Designing an antibody against a PTS EIIA domain

Our target was the PTS EIIA type-2 domain-containing protein from Liquorilactobacillus.

Target sequence, its residues written without a prefix: MKKIILWEPTFINTKKKELINDVVDYLLKKNLIYSCDEVAKAINYRESLNSTIIAHNLAAPHAKSGAIRQTILLFIKLKEGEFVTDWTENDKSIDRFIFTLIPEKCSLNDLQALKNFYIHLSKNNVMQLFCRGKKDEIRKLLWDEGD

Starting antibody Fv, with heavy (H:) and light (L:) chains each numbered sequentially: VH: QVQLPESGPRLVKPSETLSLTCSVSGESINDPFYYWTWIRQHPGKGLEWIGNILYKISKDYSPSLKTRLTISIDTSKNQFYLRLNSATAADTAVYYCARIHDLFLQSPGDKVGMHVWGQGTTVTVSS VL: DIVMTQSPLSLPVTPGEPASISCRSSQSPPKFIFFHSSDWYLQKPGQSPQLLIYLKKNRASGVPDRFSGSGSGTYFTLKISRVEAEDVGVYYCMQVDLDMYTFGQGTKVEIK

Modelled complex:
């Protein structure tokens, strides 16, 4: 499983579509996906079923696609004052994202780790750290896999 | 094309173990994106979830049944099983197996929810 | 322990008229969409249940447009815009809350 933090990246974005495009462009350049179009399509399909906003400023977009090379857990915090306001029709201002991208043939170990991660994230104190925590706190949450 | 026939004894004596088999055809039971599920329906009543199994990852049991309940999987036979110990007349029901696609890990064209059901098998617990 | 309460429990209908069934959960589920779902199922006479609506509003494949779902929080609704004779049966709501699945008691829909 590939874990990535993009802290205050140089994205040109206040729109959902552009943010997703920037993310898949980044992942293609890192050789983590095969196709920007197929992965963006998968993310947008999942978003169409129901919102992935999980707190007032935090969204958790996710998708499974044959165009994904390996399991990816990607946290993004936008620059101070930058927001995506069209993530849903409810005009929420989102500046933190947890992207989860899964290949079509995902390993059982990766699936177990992801389920444990999301069960842990469902706890209010953990959720609040993702919403407001500093980079080092986020790193500990993503890489903290104890013995 | 995916089919989930249930099989097992139709009559079980009180205090004995109720054992059912769900045979999965048309796909592999060890797909990590599908939960394999048991549901029952008492005579004249509604649906009751019993439990499910996700291949080598998790099992989830109804709190009211968990002390008597075992759900297991045999990937070589492409089957999963219900075992309910210490049966009573209150366990008399139609038993269904079903398949749930994991909502979290879906792609375009995947079916969500309990979209595939077996035809059901009636089990009577009686002397 | 979550209790799902459906209303009404019996719904006689006239073909061509609209119908509405509601479901209320005794607890608000977590807002985690990964482990939360609110679904509607139909069990026609003599048949296994079939999925109609998942995630409150999404029609399952092959389900006619006359079926729609909506809701928020603990409350969600199934609507049939124009009831047809083939819509008779028992309708169940279902909620997933993390790792527990709970069905409503059912609503029997039948022709007047």

The structures and binding effects described here, however plausible, were predicted and never measured.

We began with L:p.Ile33Asp in CDR-L1, after which the binder was predicted to bind more loosely. The isoleucine had rested against the target's Thr52, whereas the aspartate only grazed Asn50, and H:Leu105 lost touch with Leu111. A short, charged side chain was probably a poor replacement for that nonpolar contact. We kept the starting design.

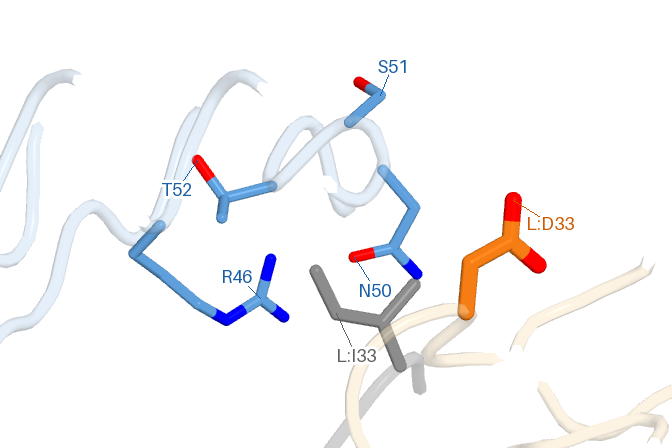
L:p.Ile33Asp near Asn50 and Thr52, with the old side chain in gray, the new one in orange and target residues in blue. These views use one predicted model apiece and draw its polar contacts as dashes; a bond that most other predictions lack is treated as absent in the text.

For the variant combining H:p.Phe33Asp in CDR-H1 with L:p.Ile33Gln, the predicted strength of binding shrank. H:Phe33 had leaned on Lys64 and Leu111. The aspartate formed a salt bridge with Lys64, but H:Asp110 lost its own bridge to that lysine, so one ion pair simply replaced another. L:Gln33 gave up Thr52, and H:Lys56 left Leu108. Either substitution could have been responsible, and neither was kept.

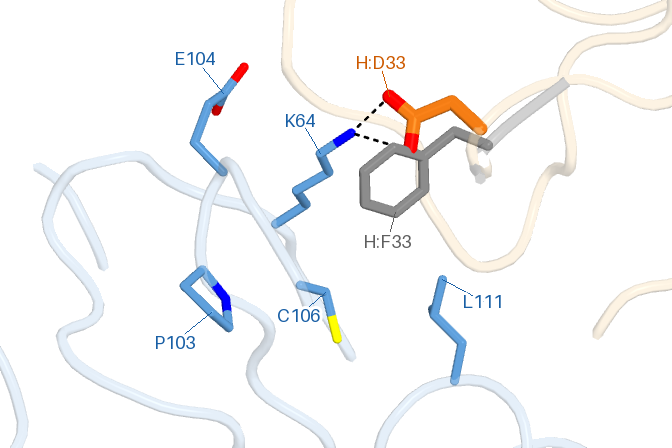
H:p.Phe33Asp beside Lys64 and Leu111.

With H:p.Leu54Arg in CDR-H2 and H:p.Pro108Tyr in CDR-H3, the binder was predicted to grip the target about the same. H:Leu54 had made no lasting contact, and the arginine merely brushed Leu111. The tyrosine lay against Tyr45, as the proline had. H:Phe104 gained a backbone hydrogen bond to His62, while H:Leu105 lost one to Lys64 along with its Leu111 contact. The exchanges may have cancelled, and the starting design stayed.

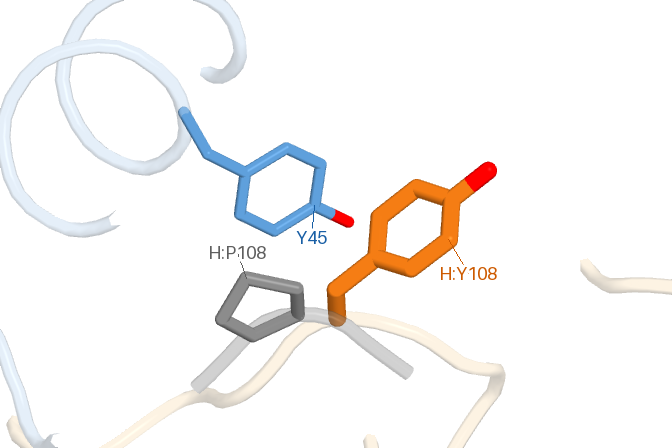
H:p.Pro108Tyr next to Tyr45.

Together, H:p.Asp102Pro and H:p.Ser107Ile in CDR-H3 and L:p.Asn58Asp in CDR-L2 left the antibody a far weaker binder in the prediction. H:Ser107 had touched Lys64, and L:Asn58 had lain against Leu49 and hydrogen-bonded to its backbone, while H:Asp102 had no regular partner. The variant could not be placed reliably on the target, so we had no new contacts to read. Proline restricts a loop, and aspartate lacks asparagine's hydrogen-bond donor, but these remained only possible causes. We dropped all three.

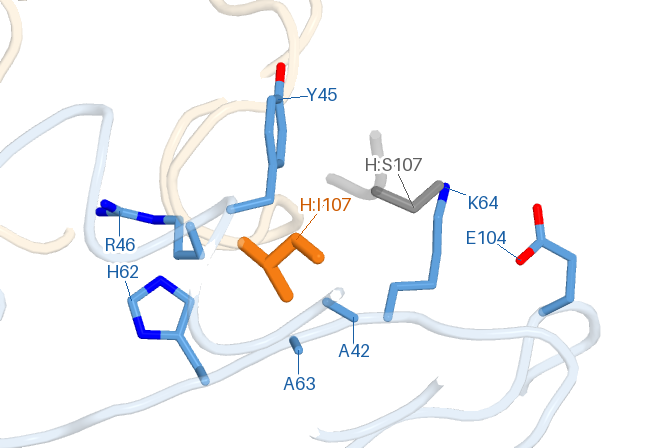
H:p.Ser107Ile near His62 and Lys64, with the variant laid onto the earlier design's pose.

Next came L:p.Val96Arg in CDR-L3, and the modelled interaction with the target benefited. Neither valine nor arginine held any sustained contact with the target. Elsewhere, H:Phe104 gained a backbone hydrogen bond to His62 and left Thr100, while H:Leu105 lost its links to Lys64 and Leu111. These contacts did not explain the gain, which may have been an indirect effect on the loops. This became the best design so far.

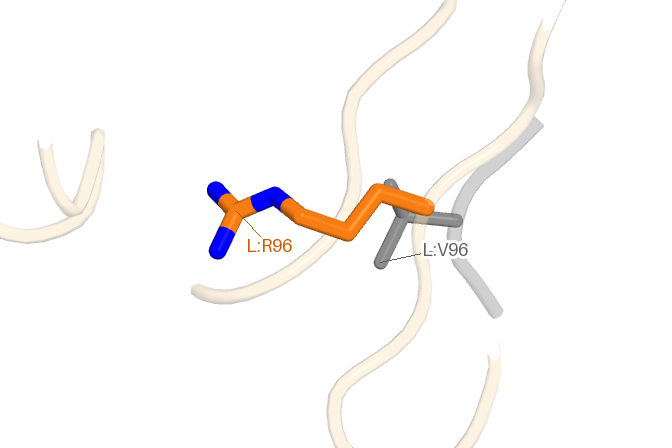
L:p.Val96Arg, with no target residue close enough to be drawn.

After H:p.Phe33Tyr and L:p.Phe34Ile, the binder was expected to bind more loosely than the best design so far. The tyrosine stayed against Lys64 and hydrogen-bonded to the backbone of Glu104 and Cys106, but surrendered the phenylalanine's contacts with Ile102 and Leu111. In CDR-L1, the isoleucine reached the same residues as L:Phe34, namely Ile54, Ala60, His62 and Tyr118, though perhaps less snugly than a flat ring. Even a new salt bridge from H:Asp60 to Lys115 did not rescue the pair, and we set it aside.

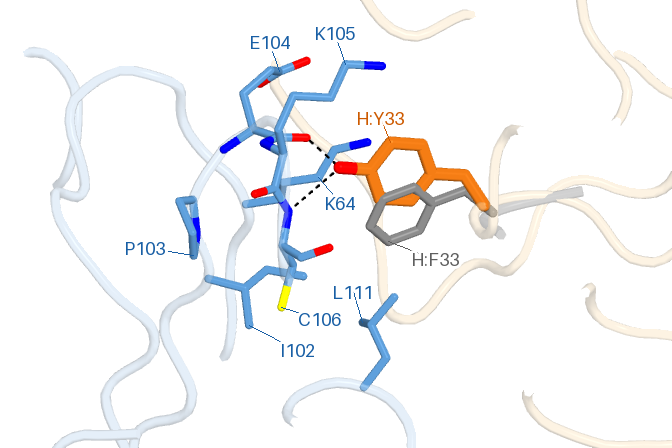
H:p.Phe33Tyr among Lys64, Ile102, Glu104, Cys106 and Leu111.

For the variant carrying H:p.Pro32Leu, H:p.Phe33Asp and L:p.Phe32Ile, the computed strength of binding grew. H:Leu32 kept the proline's contacts with Leu108 and Leu111, and H:Asp33 again took over the Lys64 salt bridge from H:Asp110. Where L:Phe32 had lain against Ile119, the isoleucine settled among Ile54, Leu121, Ser122 and Met127, a largely nonpolar patch that plausibly suited a branched side chain. CDR-H3 also gained contacts with Arg46, Thr100 and Ile102.

All three substitutions were carried forward in the new best design so far, though none could take the credit alone. Notice that H:p.Phe33Asp had earlier been part of a losing pair: a result belongs to the whole combination.

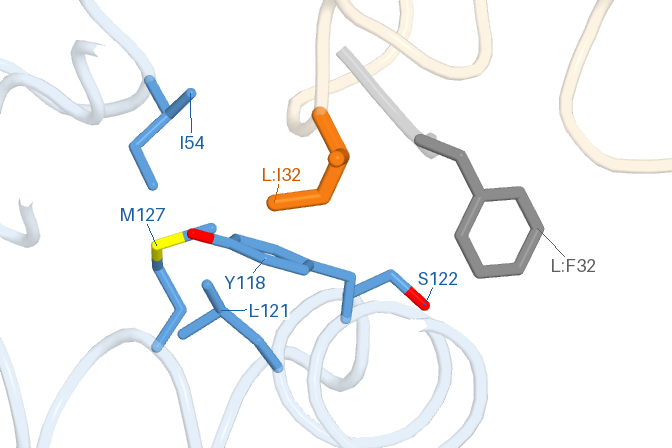
L:p.Phe32Ile near Ile54, Leu121, Ser122 and Met127, with the old binder laid onto the new pose.

With H:p.Leu32Arg and H:p.Asp102Arg, the binder was predicted to grip the target far worse. H:Arg32 still reached Leu108 and hydrogen-bonded to the backbone of Cys106, but let go of Leu111. H:Asp102 had by now formed a salt bridge with Lys115, and its replacement lay against Leu111 instead. H:Tyr35 also lost its hydrogen bond to Lys115. Reversing a charge beside that lysine was probably costly, and we kept neither substitution.

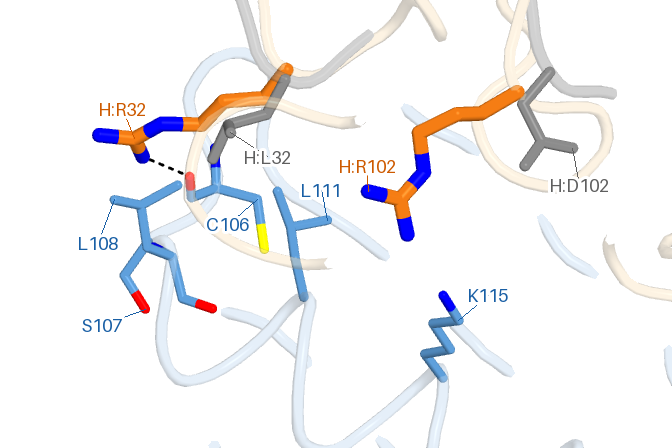
H:p.Leu32Arg and H:p.Asp102Arg near Cys106, Leu108, Leu111 and Lys115.

H:p.Leu32Phe and H:p.Tyr35Asp, both in CDR-H1, left the antibody a much weaker predicted binder. The phenylalanine touched Leu108 but missed Leu111, which the leucine had also covered. H:Tyr35 had hydrogen-bonded to Lys115, while the aspartate found no partner. Its charge suited a lysine, but it was presumably too short to reach. This pair was also discarded.

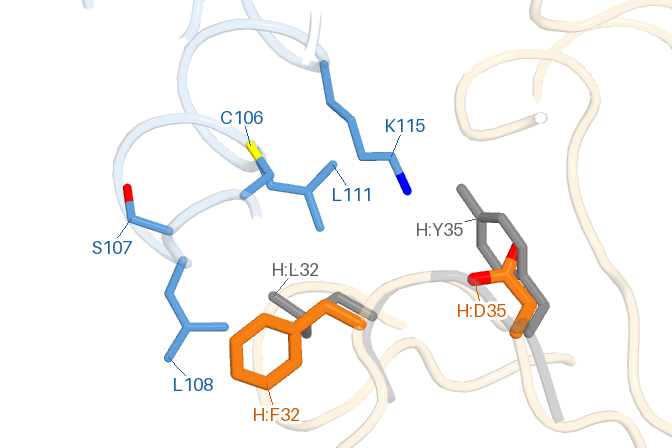
H:p.Leu32Phe and H:p.Tyr35Asp near Leu108, Leu111 and Lys115.

When H:p.Leu32Arg was paired with L:p.Leu98Arg in CDR-L3, the modelled interaction suffered. Once more H:Arg32 traded Leu111 for a hydrogen bond to the Cys106 backbone, and H:Ile57 slipped off Gln112. Leucine and arginine at L:98 both only skimmed the target around Ile119. The drop was smaller than when H:Arg32 came with H:p.Asp102Arg, which fitted the idea that losing the Lys115 bridge carried its own cost. The best design so far was unchanged.

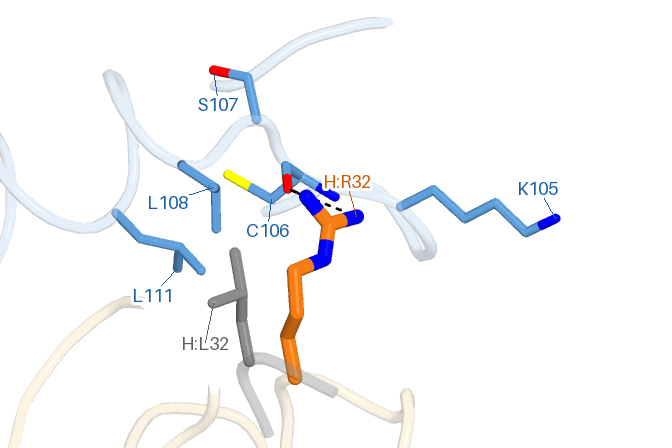
H:p.Leu32Arg beside Cys106, Leu108 and Leu111.

After H:p.Lys56Gly in CDR-H2 and H:p.Phe104Leu in CDR-H3, the binder was predicted to bind tighter. H:Lys56 had rested on Leu108, which the glycine hardly reached. H:Phe104 had touched Thr100, Ile102, Leu114 and Tyr118, and the leucine retained only Ile102. The interface thus lost contacts, which left the improvement unexplained. Perhaps glycine eased the loop's turn, or the smaller leucine relieved crowding. Both substitutions entered the new best design so far.

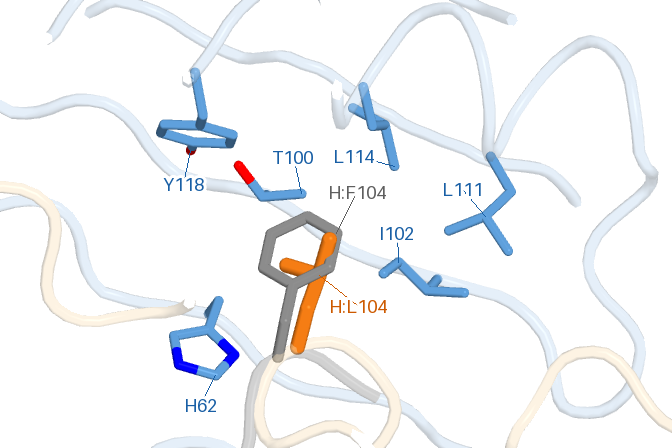
H:p.Phe104Leu among Thr100, Ile102, Leu114 and Tyr118.

For the H:p.Ile57Val and L:p.Phe35Leu variant, the expected strength of binding fell. In CDR-H2, H:Ile57 had spanned Leu108 and Gln112. The valine kept Gln112 but exchanged Leu108 for Leu111 and Lys115. In CDR-L1, the leucine held Tyr118 but lost the phenylalanine's contact with Ile119. Both smaller side chains gave up a nonpolar partner, a possible reason for the decline, and neither was retained.

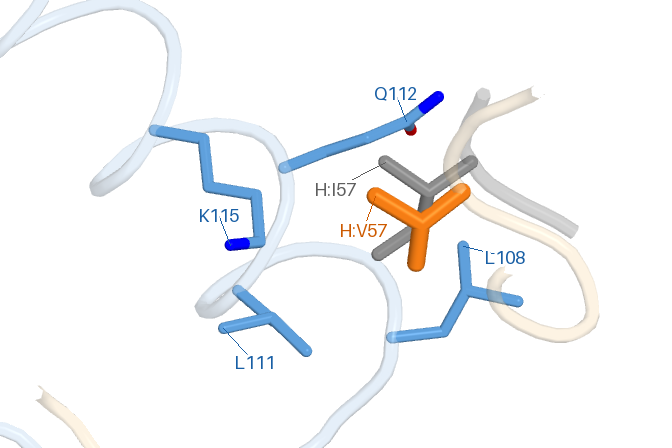
H:p.Ile57Val near Leu108, Leu111, Gln112 and Lys115.

With H:p.Ile57Val and H:p.Asp102Glu, the modelled binder gripped the target worse. The valine again lost Leu108, this time touching only Gln112. The glutamate preserved the aspartate's charge, yet the salt bridge to Lys115 vanished. That bridge apparently depended on geometry as well as charge, although the pairing hid how much its loss mattered. We moved on without either substitution.

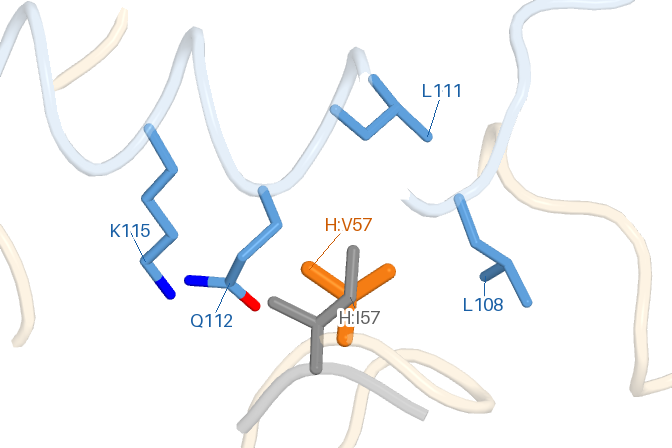
H:p.Ile57Val shown with Leu108 and Gln112.

H:p.Leu104Gln and H:p.Leu105Tyr, together with L:p.Lys31Trp in CDR-L1, left the antibody a far weaker binder by prediction. Both leucines had rested on Ile102, and H:Leu105 on Leu111 too. Now the binder shifted on the target, the glutamine had no firm contact, and the tyrosine only brushed Tyr45, Arg46, Leu49 and Lys64. The tryptophan lay against Ile54, Tyr118 and Ser122, where the lysine had touched Met127. Making CDR-H3 more polar may have loosened a nonpolar anchor, or the bulky tryptophan may have displaced the binder. None was kept.

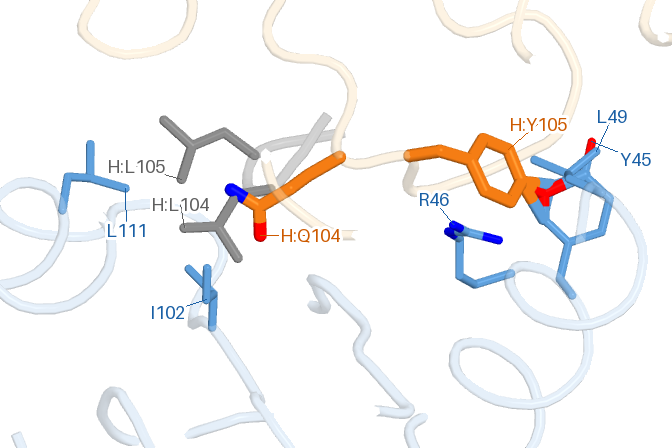
H:p.Leu104Gln and H:p.Leu105Tyr with Tyr45, Arg46, Leu49, Ile102 and Leu111, the old binder laid onto the new pose.

The predicted interaction between the target and the variant with H:p.Ile57Met, H:p.Asp102Phe and H:p.Leu104Ile suffered. The methionine kept Leu108 and Gln112 and added Leu111 and Lys115. However, the phenylalanine swapped the Lys115 salt bridge for contact with Leu111, and H:Ile104 left Ile102 and only grazed His62. H:Asp60 picked up Lys115, but the gains seemed not to offset the losses in CDR-H3. The best design so far stood.

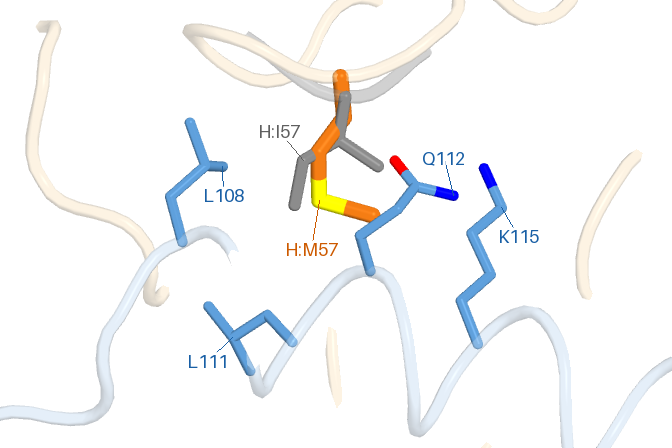
H:p.Ile57Met near Leu108, Leu111, Gln112 and Lys115.

After H:p.Leu32Asp, L:p.Ile32Gly and L:p.Phe34His, the binder was expected to bind far more loosely. The aspartate lost Leu108 and scarcely reached Leu111. The glycine abandoned Tyr118, Leu121 and Ser122 for a faint touch on Ile54, and its neighbours L:Lys31 and L:Ile33 lost Met127 and Thr52. The histidine kept the phenylalanine's partners, His62 and Tyr118. Stripping nonpolar side chains from two separate patches was the likeliest explanation, and all three substitutions were dropped.

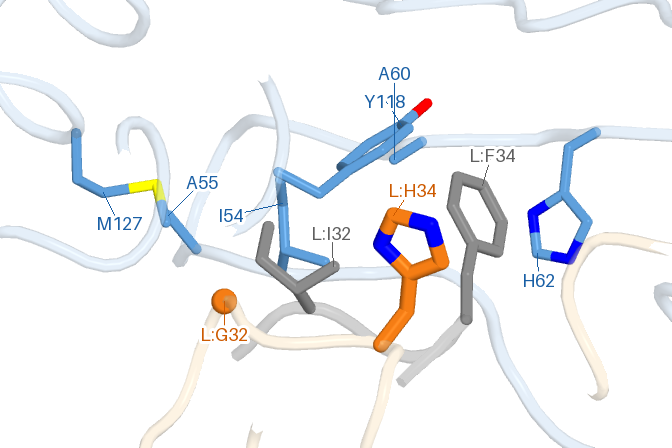
L:p.Ile32Gly and L:p.Phe34His near Ile54, His62 and Tyr118, with the old binder laid onto the new pose.

For the variant with H:p.Leu105Tyr, H:p.Ser107Arg and L:p.Ile32Val, the computed strength of binding shrank. This time the tyrosine kept the leucine's contacts with Ile102 and Leu111, so it could fit there. H:Ser107 had hydrogen-bonded to the Lys64 backbone. The arginine formed a salt bridge with Glu104 but brought its positive charge close to Lys64. The valine kept Ser122 and lost Tyr118 and Leu121. Repulsion and thinner packing may have outweighed new backbone hydrogen bonds from CDR-H3, and the variant was not adopted.

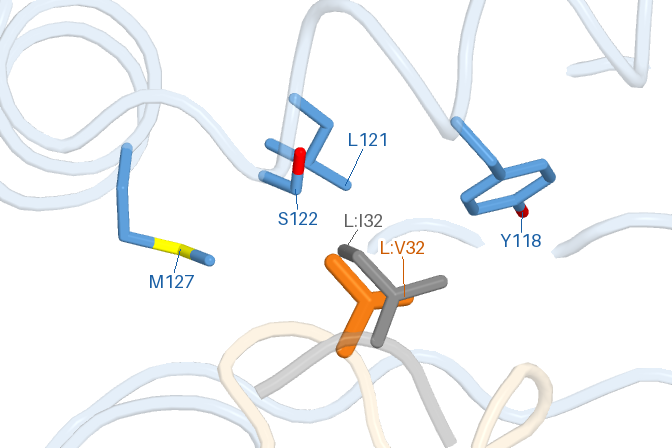
L:p.Ile32Val near Tyr118, Leu121 and Ser122.

The best design overall therefore carried H:p.Pro32Leu, H:p.Phe33Asp, H:p.Lys56Gly, H:p.Phe104Leu, L:p.Phe32Ile and L:p.Val96Arg. It was predicted to bind far better than the starting antibody, with a confidently modelled interface.

Final sequence: VH: QVQLPESGPRLVKPSETLSLTCSVSGESINDLDYYWTWIRQHPGKGLEWIGNILYGISKDYSPSLKTRLTISIDTSKNQFYLRLNSATAADTAVYYCARIHDLLLQSPGDKVGMHVWGQGTTVTVSS VL: DIVMTQSPLSLPVTPGEPASISCRSSQSPPKIIFFHSSDWYLQKPGQSPQLLIYLKKNRASGVPDRFSGSGSGTYFTLKISRVEAEDVGVYYCMQRDLDMYTFGQGTKVEIK

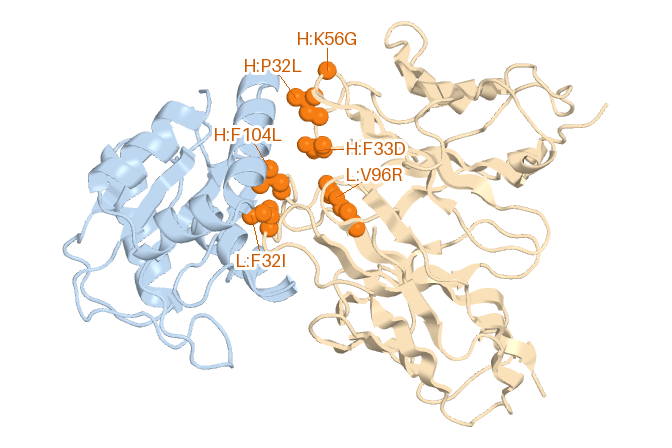
The final complex, with the target in pale blue, the binder in pale orange and side chains that differ from the start as orange spheres.

So what did this target want from a binder? The predictions favored aliphatic side chains on the patch formed by Ile102, Leu108 and Leu111, supplied by leucines at H:32, H:104 and H:105 and isoleucine at H:57. Around Tyr118 they favored isoleucine at L:32, reaching Leu121 and Ser122, and phenylalanines at L:34 and L:35, reaching His62 and Ile119 respectively. L:Ile33 covered Thr52, L:Asn58 hydrogen-bonded to the Leu49 backbone, and Tyr45 accepted either proline or tyrosine at H:108.

In the models, the target's lysines were best met by well-placed polar partners: H:Asp33 for Lys64, with the small H:Ser107 at its backbone, and H:Asp102 and H:Tyr35 for Lys115. The predictions also favored L:Arg96 and, in combination, H:Gly56, though direct contacts explained neither.

They disfavored designs that put positive charge near those lysines, placed charged residues at H:32 or polar ones at L:33, or trimmed the nonpolar side chains at H:57 and in CDR-L1 below those of the final design. Most of these lessons came from combined substitutions, so they spoke more firmly for the overall pattern than for any single position.